# Interface swaps in a nanobody against an Actinomycetota DUF3303 domain-containing protein

Target, a DUF3303 domain-containing protein from Actinomycetota: MADSVLLFGWGVPIPGRETKALQVFGEAVEYFARLERDGRIEGMEPMLLEEHGGDLGGFFLIRGDHDGLAGLRGDDEFQRMVARAGLVVSNVGVVAGMTGERLQRLMAMWQEQVAELAEPAAMTAHA

Starting nanobody, numbered sequentially along the chain: EVQLVESGGGVVQPGGSLRLSCVASRITVRLSIIAWYRQTPGNQRDWLATITLLGKLTYADSVKGRFTVSRDNAKNTVYLQMNSLRPEDTALYYCRDLLTQYWGQGTLVTVSS

Backbone model:
């Protein structure tokens, strides 16, 4: 089970570039299908959002392991795909996320920091 | 629910031809991205070819020049024309909709004398 994701998001097609946006979308879907086949990602699910007044109109949810997805972000072919997307759709962004056991570890770490910040000043009194 | 149904598989001699069909329901093939794959026992599914939203065709090097993808939008069907078949083309052939991630059931192609 994947413990990491990349959210490759965008807004809307840039006016006048709608046909090229469809072309680049198809290129991206085929590209991620190749990465899945080659075992570099666990899978990719495309999603289009209903209109909601915000900047996110759609995204690819890309699942994989942490180190694999981190390496993917540095891959020249991946970076070229991000660049192509930015020329045809608005608000392109790629952000990493955590799921499964990594999410649980993050939540535990966060709870520890909440507790540390709530501790009385006695923790600073080591005299 | 999206359904993809492959057909047209069968037994053929080396050098022969077959045309596979992928009939879709609850999606429109012209508005999707359809890919063909094949699988031999004990192996991963190998990608063969893709037809994209705008009709762009891409092929794996192993089948380029021998296999051709086409689309009939009126019948909501994608075809895989396989020519100059070889024994190593023996496999279970699948179509897949890359937008919904659904697979067809597969159709068996056997190339033997």
């Amino acid at each position: 089970m994947a413990d990491s994701v990349l959210l490759f998001g965008w807004g809307v097609p840039i006016p006048g570039r709608e046909t090229k946006a469809l072309q680049v979308f198809g290129e991206a879907v085929e590209y991620f299908a190749r990465l899945e086949r080659d075992g570099r990602i666990e899978g990719m699910e495309p999603m289009l959002l209903e209109e909601h007044g915000g900047d996110l109109g759609g995204f690819f949810l890309i699942r994989g392991d942490h180190d694999g997805l981190a390496g993917l972000r540095g891959d020249d072919e991946f970076q070229r795909m991000v660049a192509r997307a930015g020329l045809v759709v608005s608000n392109v962004g790629v952000v990493a996320g955590m799921t499964g056991e990594r999410l649980q570890r993050l939540m535990a770490m966060w709870q520890e920091q909440v507790a540390e910040l709530a501790e009385p000043a006695a923790m600073t009194a080591h005299a | 629910e999206v359904q993809l149904v492959e057909s047209g598989g069968g037994v053929v001699q080396p050098g022969g031809s077959l045309r596979l069909s992928c009939v879709a329901s609850r999606i429109t093939v012209r508005l999707s991205i359809i890919a063909w794959y094949r699988q031999t026992p004990g192996n991963q599914r190998d990608w063969l070819a893709t037809i994209t939203l705008l009709g762009k065709l891409t092929y794996a090097d192993s089948v380029k020049g021998r296999f051709t993808v086409s689309r009939d939008n009126a019948k909501n069907t994608v075809y895989l024309q396989m020519n100059s078949l070889r024994p190593e083309d023996t496999a279970l052939y699948y179509c897949r909709d890359l937008l919904t991630q659904y697979w067809g059931q597969g159709t068996l192609v056997t190339v033997s004398s």

All structures and effects described here came from computational prediction, and none was confirmed by experiment.

## 1. Leu53Tyr and Leu57Ile

The predicted outcome of Leu53Tyr with Leu57Ile was a large gain in binding. In the binder's CDR2, Leu53 had rested against Leu22 and Phe25 of a target helix. Tyrosine kept that contact and added hydrogen bonding to the backbone of Leu22 and Gly26. Glycine leaves the helix backbone exposed, which plausibly suited a flat ring tipped with a hydroxyl. Binder position 57 made no lasting contact either way, so Tyr53 was the likelier cause, although it was not tested alone. This mutant became the baseline.

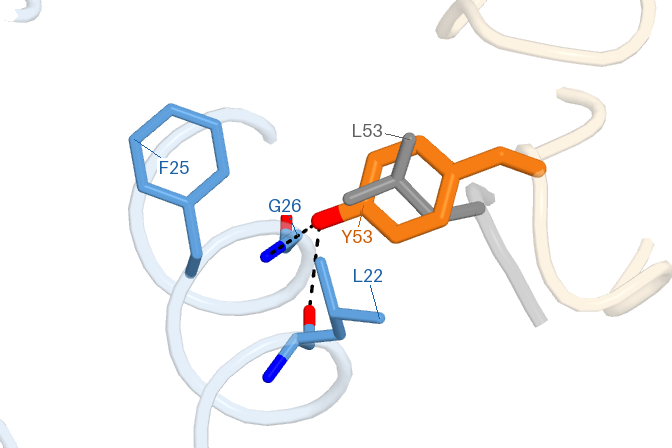
Leu53Tyr beside target Leu22, Phe25 and Gly26, with the old side chain in gray, the new one in orange and target residues in blue. Dashes in these pictures mark polar contacts in a single prediction; the text follows the consensus of the predictions, so the two can differ.

## 2. Gln101Asn

Gln101Asn probably made a better binder, according to the prediction. Both amides at this CDR3 position hydrogen-bonded to the backbone of Met44, in a target strand, so the contacts did not explain the gain. Asparagine is shorter and may have given up less freedom in forming the bond. The swap was carried forward.

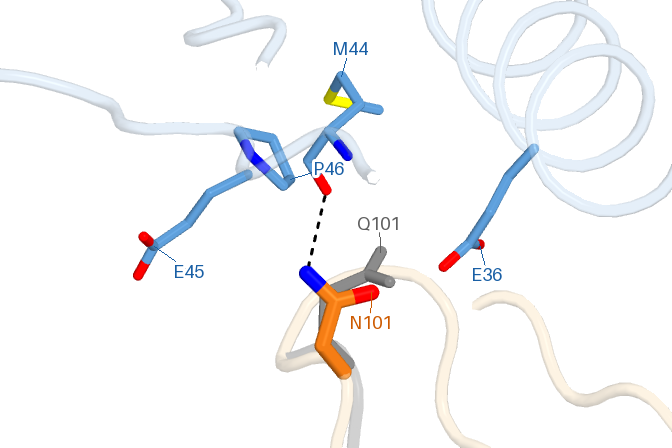
Gln101Asn with target Glu36, Met44, Glu45 and Pro46.

## 3. Tyr53Leu and Leu54Thr

The likely effect of Tyr53Leu with Leu54Thr was much weaker predicted binding. Leucine at 53 still met target Leu22 and Phe25 but could not hydrogen-bond to the helix backbone. Next door in CDR2, Leu54 had leaned on target Gln23, whereas the smaller threonine only grazed Leu22 and Gln23. Either loss could have contributed, and the baseline stood.

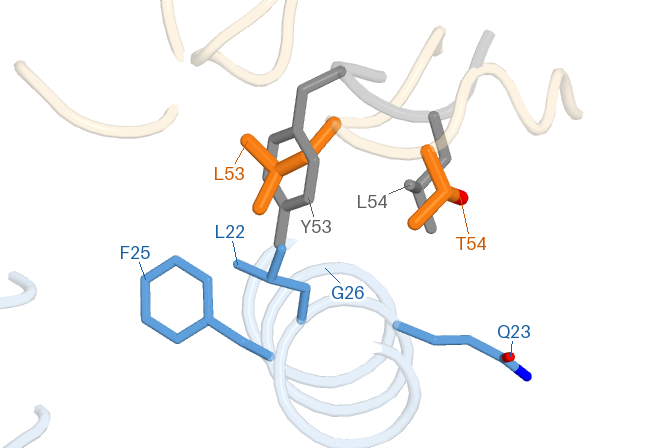
Tyr53Leu and Leu54Thr with target Leu22, Gln23, Phe25 and Gly26.

## 4. Thr52Lys and Tyr53His

Together, Thr52Lys and Tyr53His left predicted affinity about unchanged. Thr52 in CDR2 had hardly reached target Glu30, while lysine formed a salt bridge with it and lay against Gly26. Histidine kept the contact and backbone bond with target Leu22 but lost the Gly26 bond and the Phe25 contact. Binder Leu54 also gained target Leu22, and binder Thr58 gained Glu30. The gains may have offset a poorer fit at 53. Neither swap was kept.

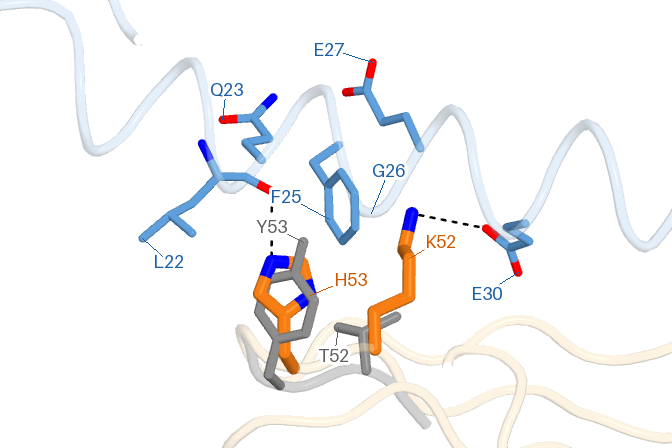
Thr52Lys and Tyr53His with target residues including Leu22, Phe25, Gly26 and Glu30.

## 5. Tyr53Ile and Lys56Ser

Tyr53Ile was evaluated with Lys56Ser, and the pair hurt predicted binding badly. Isoleucine retained only the contact with target Leu22, without any backbone bonding. Lys56 in CDR2 had formed a salt bridge with target Glu30, which the short, neutral serine could not replace. A new contact between binder Leu54 and target Leu22 apparently did not make up for these polar losses. The baseline was retained.

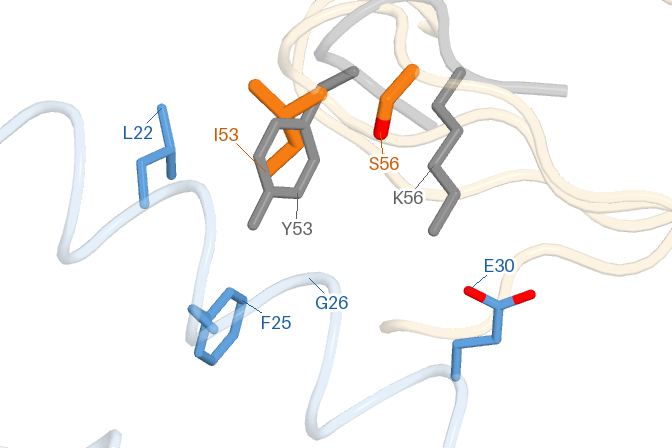
Tyr53Ile and Lys56Ser with target Leu22, Phe25, Gly26 and Glu30.

## 6. Tyr53Trp

The computed effect of Tyr53Trp on binding was strongly detrimental. Tryptophan still touched target Leu22 and Phe25 and bonded to the Leu22 backbone, but the bond to Gly26 disappeared. In CDR3, Leu98 lost target Ala33 and Leu99 lost target Val29, suggesting that the bulkier ring shifted the binder along the helix face. This lone swap showed that being aromatic was not enough at 53, and tyrosine stayed.

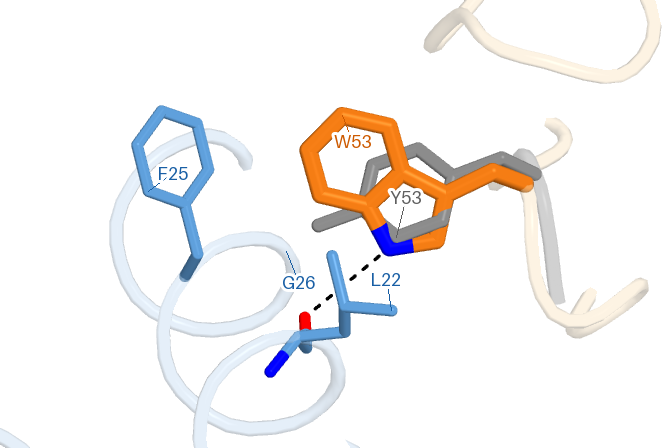
Tyr53Trp with target Leu22, Phe25 and Gly26.

## 7. Arg96Pro and Asn101Asp

Arg96Pro with Asn101Asp resulted in a large predicted loss of binding. Arg96 in CDR3 had formed a salt bridge with Glu36 on the target helix, and proline made no stable contact. Aspartate at 101 gave up the bond to target Met44 and put a negative charge near that same Glu36. Attraction thus probably turned into repulsion, and proline may also have distorted the loop. Binder Leu54 picked up target Leu22, but the mutant was dropped.

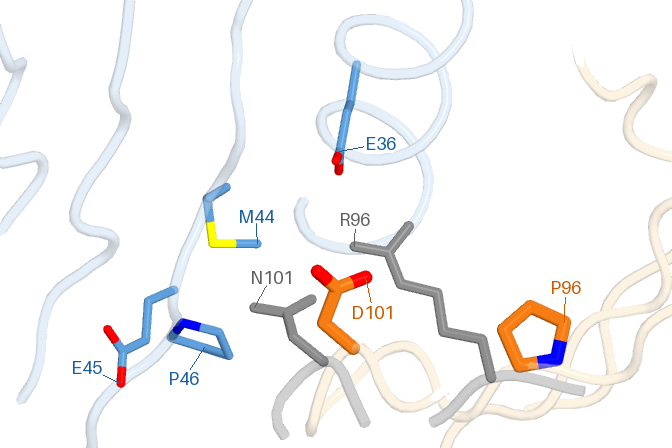
Arg96Pro and Asn101Asp with target Glu36, Met44, Glu45 and Pro46.

## 8. Tyr53Leu and Leu54His

The mutant carrying Tyr53Leu and Leu54His was predicted to be a far worse binder. Leu53 again kept the nonpolar contacts with target Leu22 and Phe25 and lost the backbone bonding. His54 did more than the leucine it replaced, touching target Leu22 as well as Gln23 and bonding to the Gln23 backbone. Since even this better-connected neighbor brought no rescue, the missing tyrosine was the likelier problem. The baseline was unchanged.

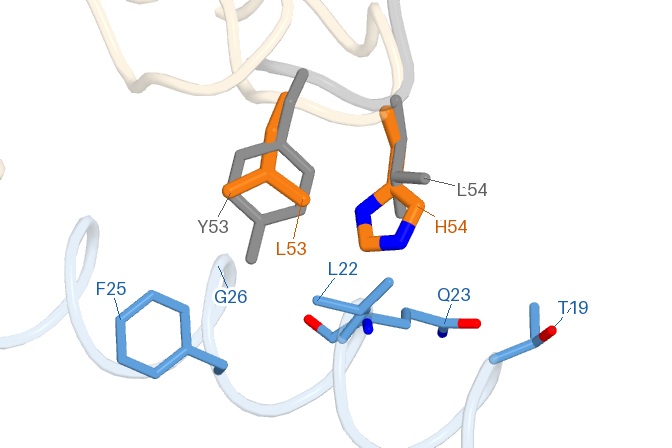
Tyr53Leu and Leu54His with target Thr19, Leu22, Gln23, Phe25 and Gly26.

## 9. Thr50Gly and Arg96Lys

With Thr50Gly and Arg96Lys, binding was expected to become much weaker. Thr50 in CDR2 had sat against target Glu30, and glycine left little of that contact. Lysine at 96 preserved the salt bridge with target Glu36. A gap or added flexibility at 50 could have been responsible, as could the loss of arginine's broader hydrogen-bonding group, and the pairing did not separate these. Both swaps were discarded.

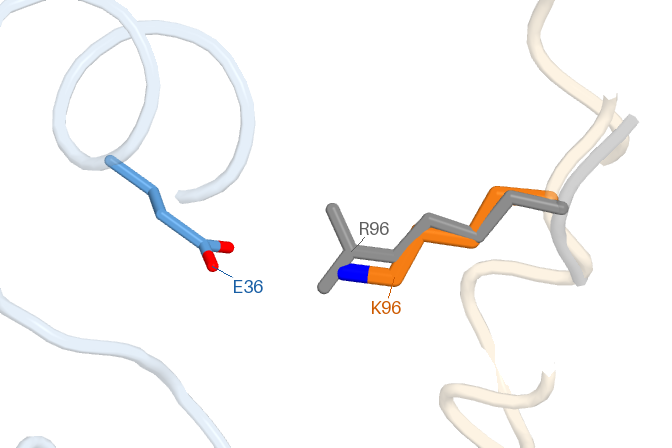
Arg96Lys with target Glu36.

## 10. Thr50Asn and Leu54Met

Introducing Thr50Asn and Leu54Met raised predicted affinity. Asparagine kept threonine's contact with target Glu30 and added a hydrogen bond, as an amide can with a carboxylate. The longer, flexible methionine spanned target Leu22 and Gln23, where leucine had reached only Gln23. Binder Ile33 gained contact with target Gly26, while Tyr53 lost Phe25 but kept its backbone bonding. Either swap or both may have supplied the gain, and this mutant became the baseline.

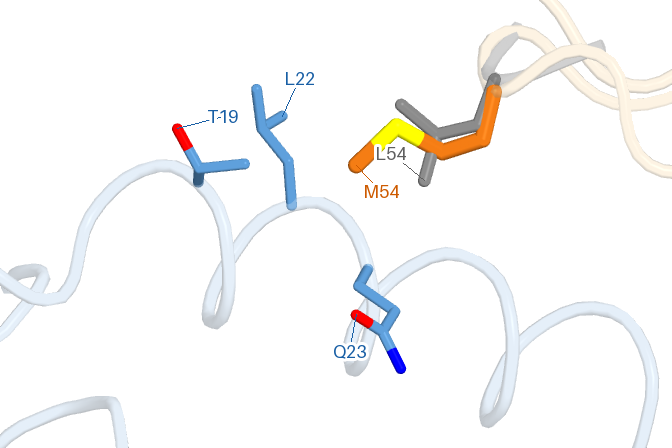
Leu54Met with target Thr19, Leu22 and Gln23.

## 11. Tyr53Leu and Leu98Trp

When Tyr53Leu and Leu98Trp were evaluated together, predicted binding suffered severely. The mutant could not be placed on the target with confidence, so its contacts were unknown. In the baseline, Tyr53 had bonded to the backbone of target Leu22 and Gly26, and Leu98 in CDR3 had fitted against target Val29 and Ala33. Tryptophan may have been too large there, but Tyr53Leu had already accompanied large losses without it. The baseline stood.

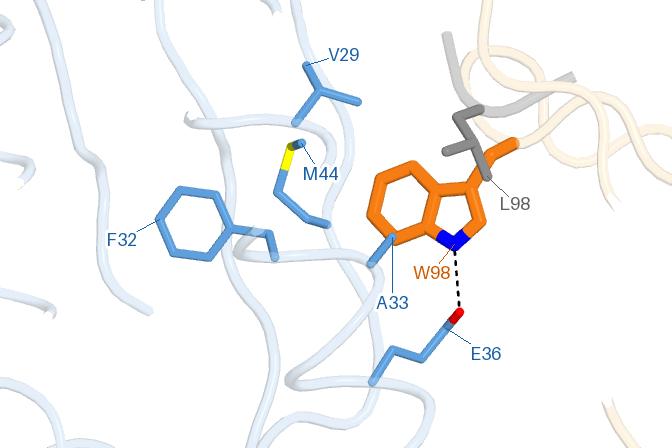
Leu98Trp with target Val29, Phe32, Ala33, Glu36 and Met44.

## 12. Thr52Asp and Tyr53Ile

The predicted effect of Thr52Asp with Tyr53Ile was very unfavorable. Thr52 now rested against target Glu30 in the baseline, and aspartate brought a like charge up to it. Binder Asn50 also lost its hydrogen bond to Glu30, consistent with repulsion disturbing the site. Isoleucine at 53 touched only target Leu22, giving up Gly26 and the backbone bonding. Both swaps plausibly did harm, and neither was kept.

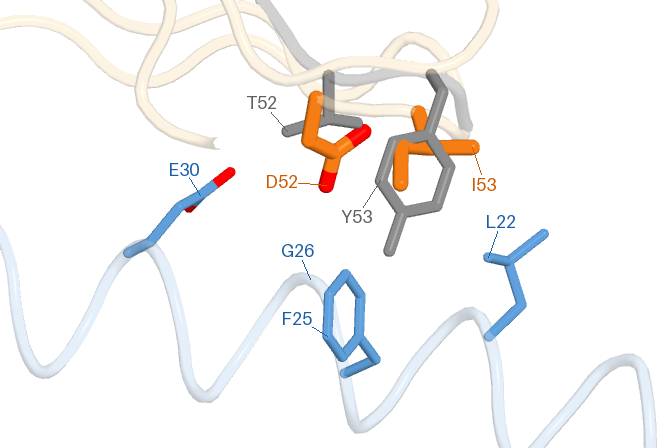
Thr52Asp and Tyr53Ile with target Leu22, Phe25, Gly26 and Glu30.

## 13. Thr52Phe

The outcome of Thr52Phe was a loss of predicted binding. Phenylalanine kept threonine's contact with target Glu30 and extended to Gly26, but Ile33 in the binder's CDR1 lost its own contact with Gly26. The rigid ring may have crowded that neighbor while offering the carboxylate no polar partner. The flexible, charged lysine had reached the same target residues in an earlier paired mutant without a net penalty. Threonine was retained.

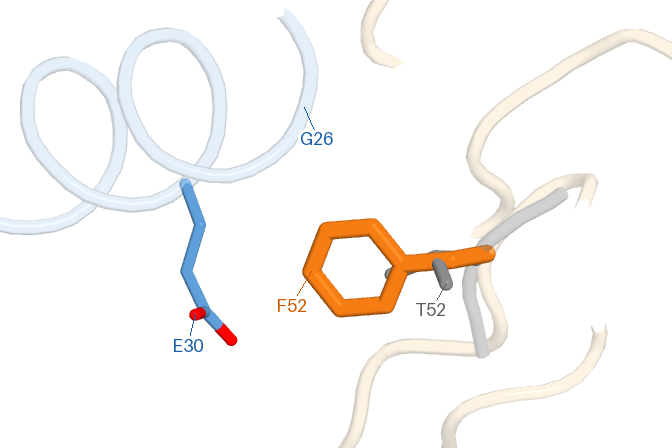
Thr52Phe with target Gly26 and Glu30.

## 14. Tyr53Met and Asn101Gln

Tyr53Met with Asn101Gln probably made a much worse binder in the model. Methionine lay against target Leu22 and Phe25, leaving Gly26 and losing the backbone bonding, and binder Met54 came away from target Gln23. Gln101 still bonded to target Met44, but it reversed a swap that had helped on its own. Both edits therefore probably contributed, and the baseline was kept.

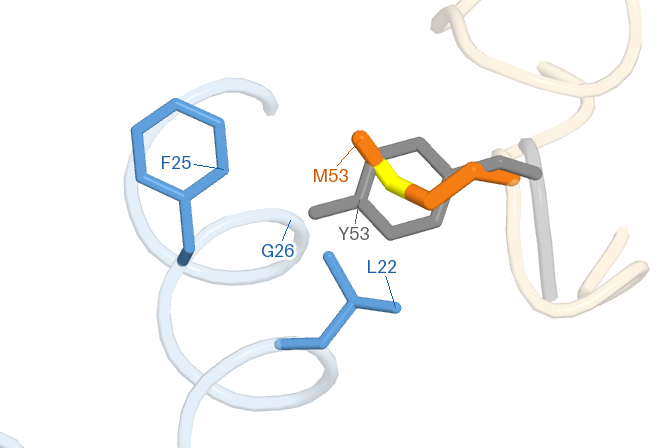
Tyr53Met with target Leu22, Phe25 and Gly26.

## 15. Arg96Tyr and Leu98Ile

Arg96Tyr and Leu98Ile were predicted to make binding far weaker. Tyrosine at 96 lost the salt bridge with target Glu36 and found no lasting replacement. Isoleucine at 98 met target Val29 and Ala33 as leucine had, and the binder's Tyr37 gained contact with the target's Arg37. The missing charge pair was the most evident explanation, though a cost from isoleucine's different branching could not be excluded. The mutant was set aside.

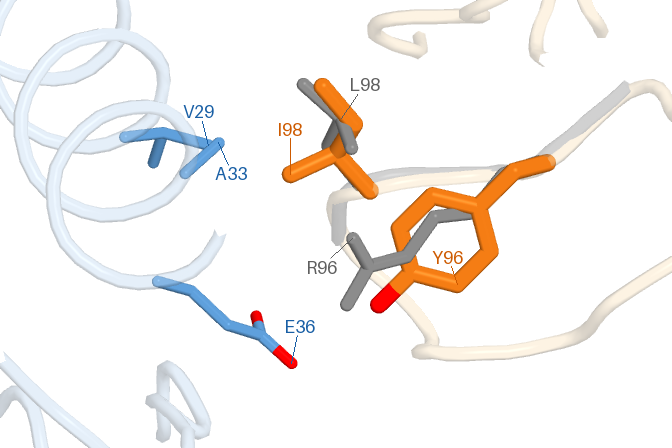
Arg96Tyr and Leu98Ile with target Val29, Ala33 and Glu36.

## 16. Asn101Lys

On its own, Asn101Lys lowered predicted affinity. Lysine kept the backbone bond to target Met44 and added close contact with that residue, but it carried a positive charge toward target Arg63. Binder Met54 also lost target Leu22, and binder Leu98 lost Val29. Repulsion and extra length may have unsettled the fit, so asparagine stayed.

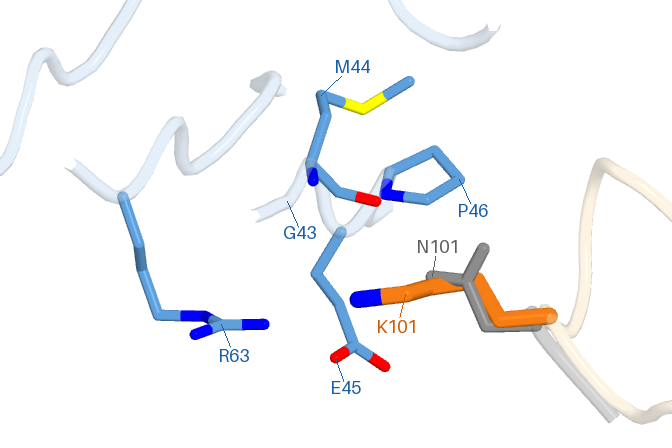
Asn101Lys with target Gly43, Met44, Glu45, Pro46 and Arg63.

## 17. Ile33Thr and Met54Phe

Evaluated as a pair, Ile33Thr and Met54Phe hurt predicted binding. Ile33 in CDR1 had covered target Gly26 and Val29, whereas the smaller, polar threonine merely brushed Glu30. Phenylalanine at 54 kept target Gln23 but traded Leu22 for Gly26 and Glu27. Losing nonpolar contact with Val29 and Leu22 was a plausible cause, though neither swap was isolated. The baseline stood.

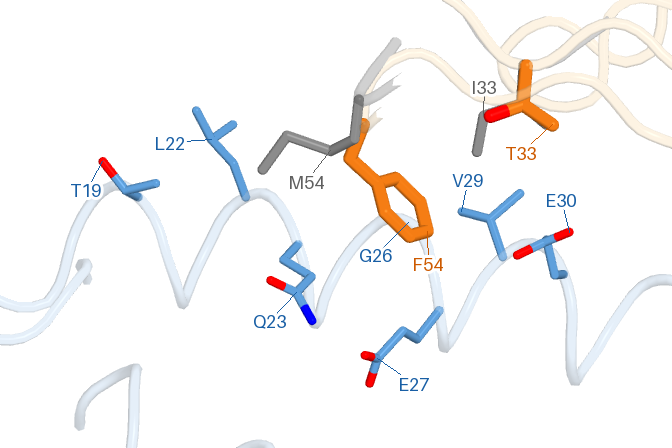
Ile33Thr and Met54Phe with target residues including Leu22, Gln23, Gly26, Glu27, Val29 and Glu30.

## The best design

Mutant 10 was the best overall, carrying Thr50Asn, Leu53Tyr, Leu54Met, Leu57Ile and Gln101Asn. It was predicted to bind far better than the starting nanobody, with a confidently modelled interface.

Its sequence: EVQLVESGGGVVQPGGSLRLSCVASRITVRLSIIAWYRQTPGNQRDWLANITYMGKITYADSVKGRFTVSRDNAKNTVYLQMNSLRPEDTALYYCRDLLTNYWGQGTLVTVSS

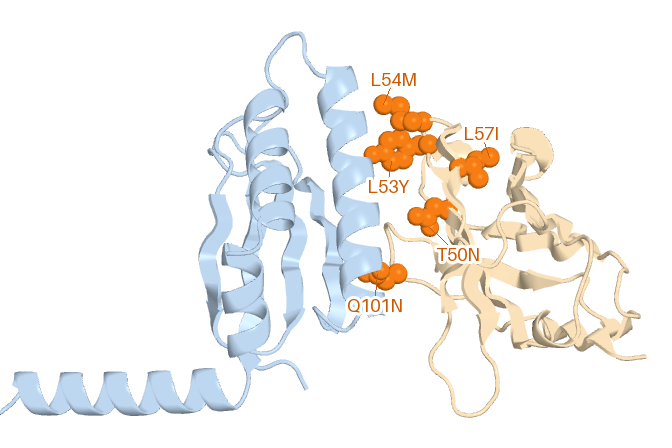
The final complex, with the target in pale blue, the binder in pale orange and the side chains that differ from the start as orange spheres.

## What the predictions favored against this target

The predictions favored a binder that covered the target's helical face from Leu22 to Arg37 and reached the strand at Met44. The clearest preference was for tyrosine at binder position 53, bonded to the backbone of target Leu22 and Gly26. Tryptophan alone was much worse, as was every mutant with leucine, isoleucine or methionine there. Histidine broke even in its one test, alongside Lys52.

Nonpolar binder side chains of moderate size lined the helix in the best design: Met54 at target Leu22 and Gln23, Ile33 at Gly26 and Val29, Leu98 at Val29 and Ala33, and Leu99 at Phe25 and Val29. Framework Trp47 met target Arg37, though neither it nor Leu99 was varied.

The target's acidic residues appeared to want hydrogen-bond donors or positive charge: Asn50, with Thr52 alongside and possibly Lys56, for Glu30, and Arg96 for Glu36. Every mutant that replaced Arg96 fared much worse, although each carried a second swap. At binder position 101, the short, neutral asparagine was preferred over glutamine and lysine.

The predictions argued against large rings that crowded the helix, such as Phe52 and Trp53, and against shrinking side chains already in contact, though that evidence came from paired swaps. They also disfavored like charges, meaning acids near target Glu30 or Glu36 and a base near target Arg63.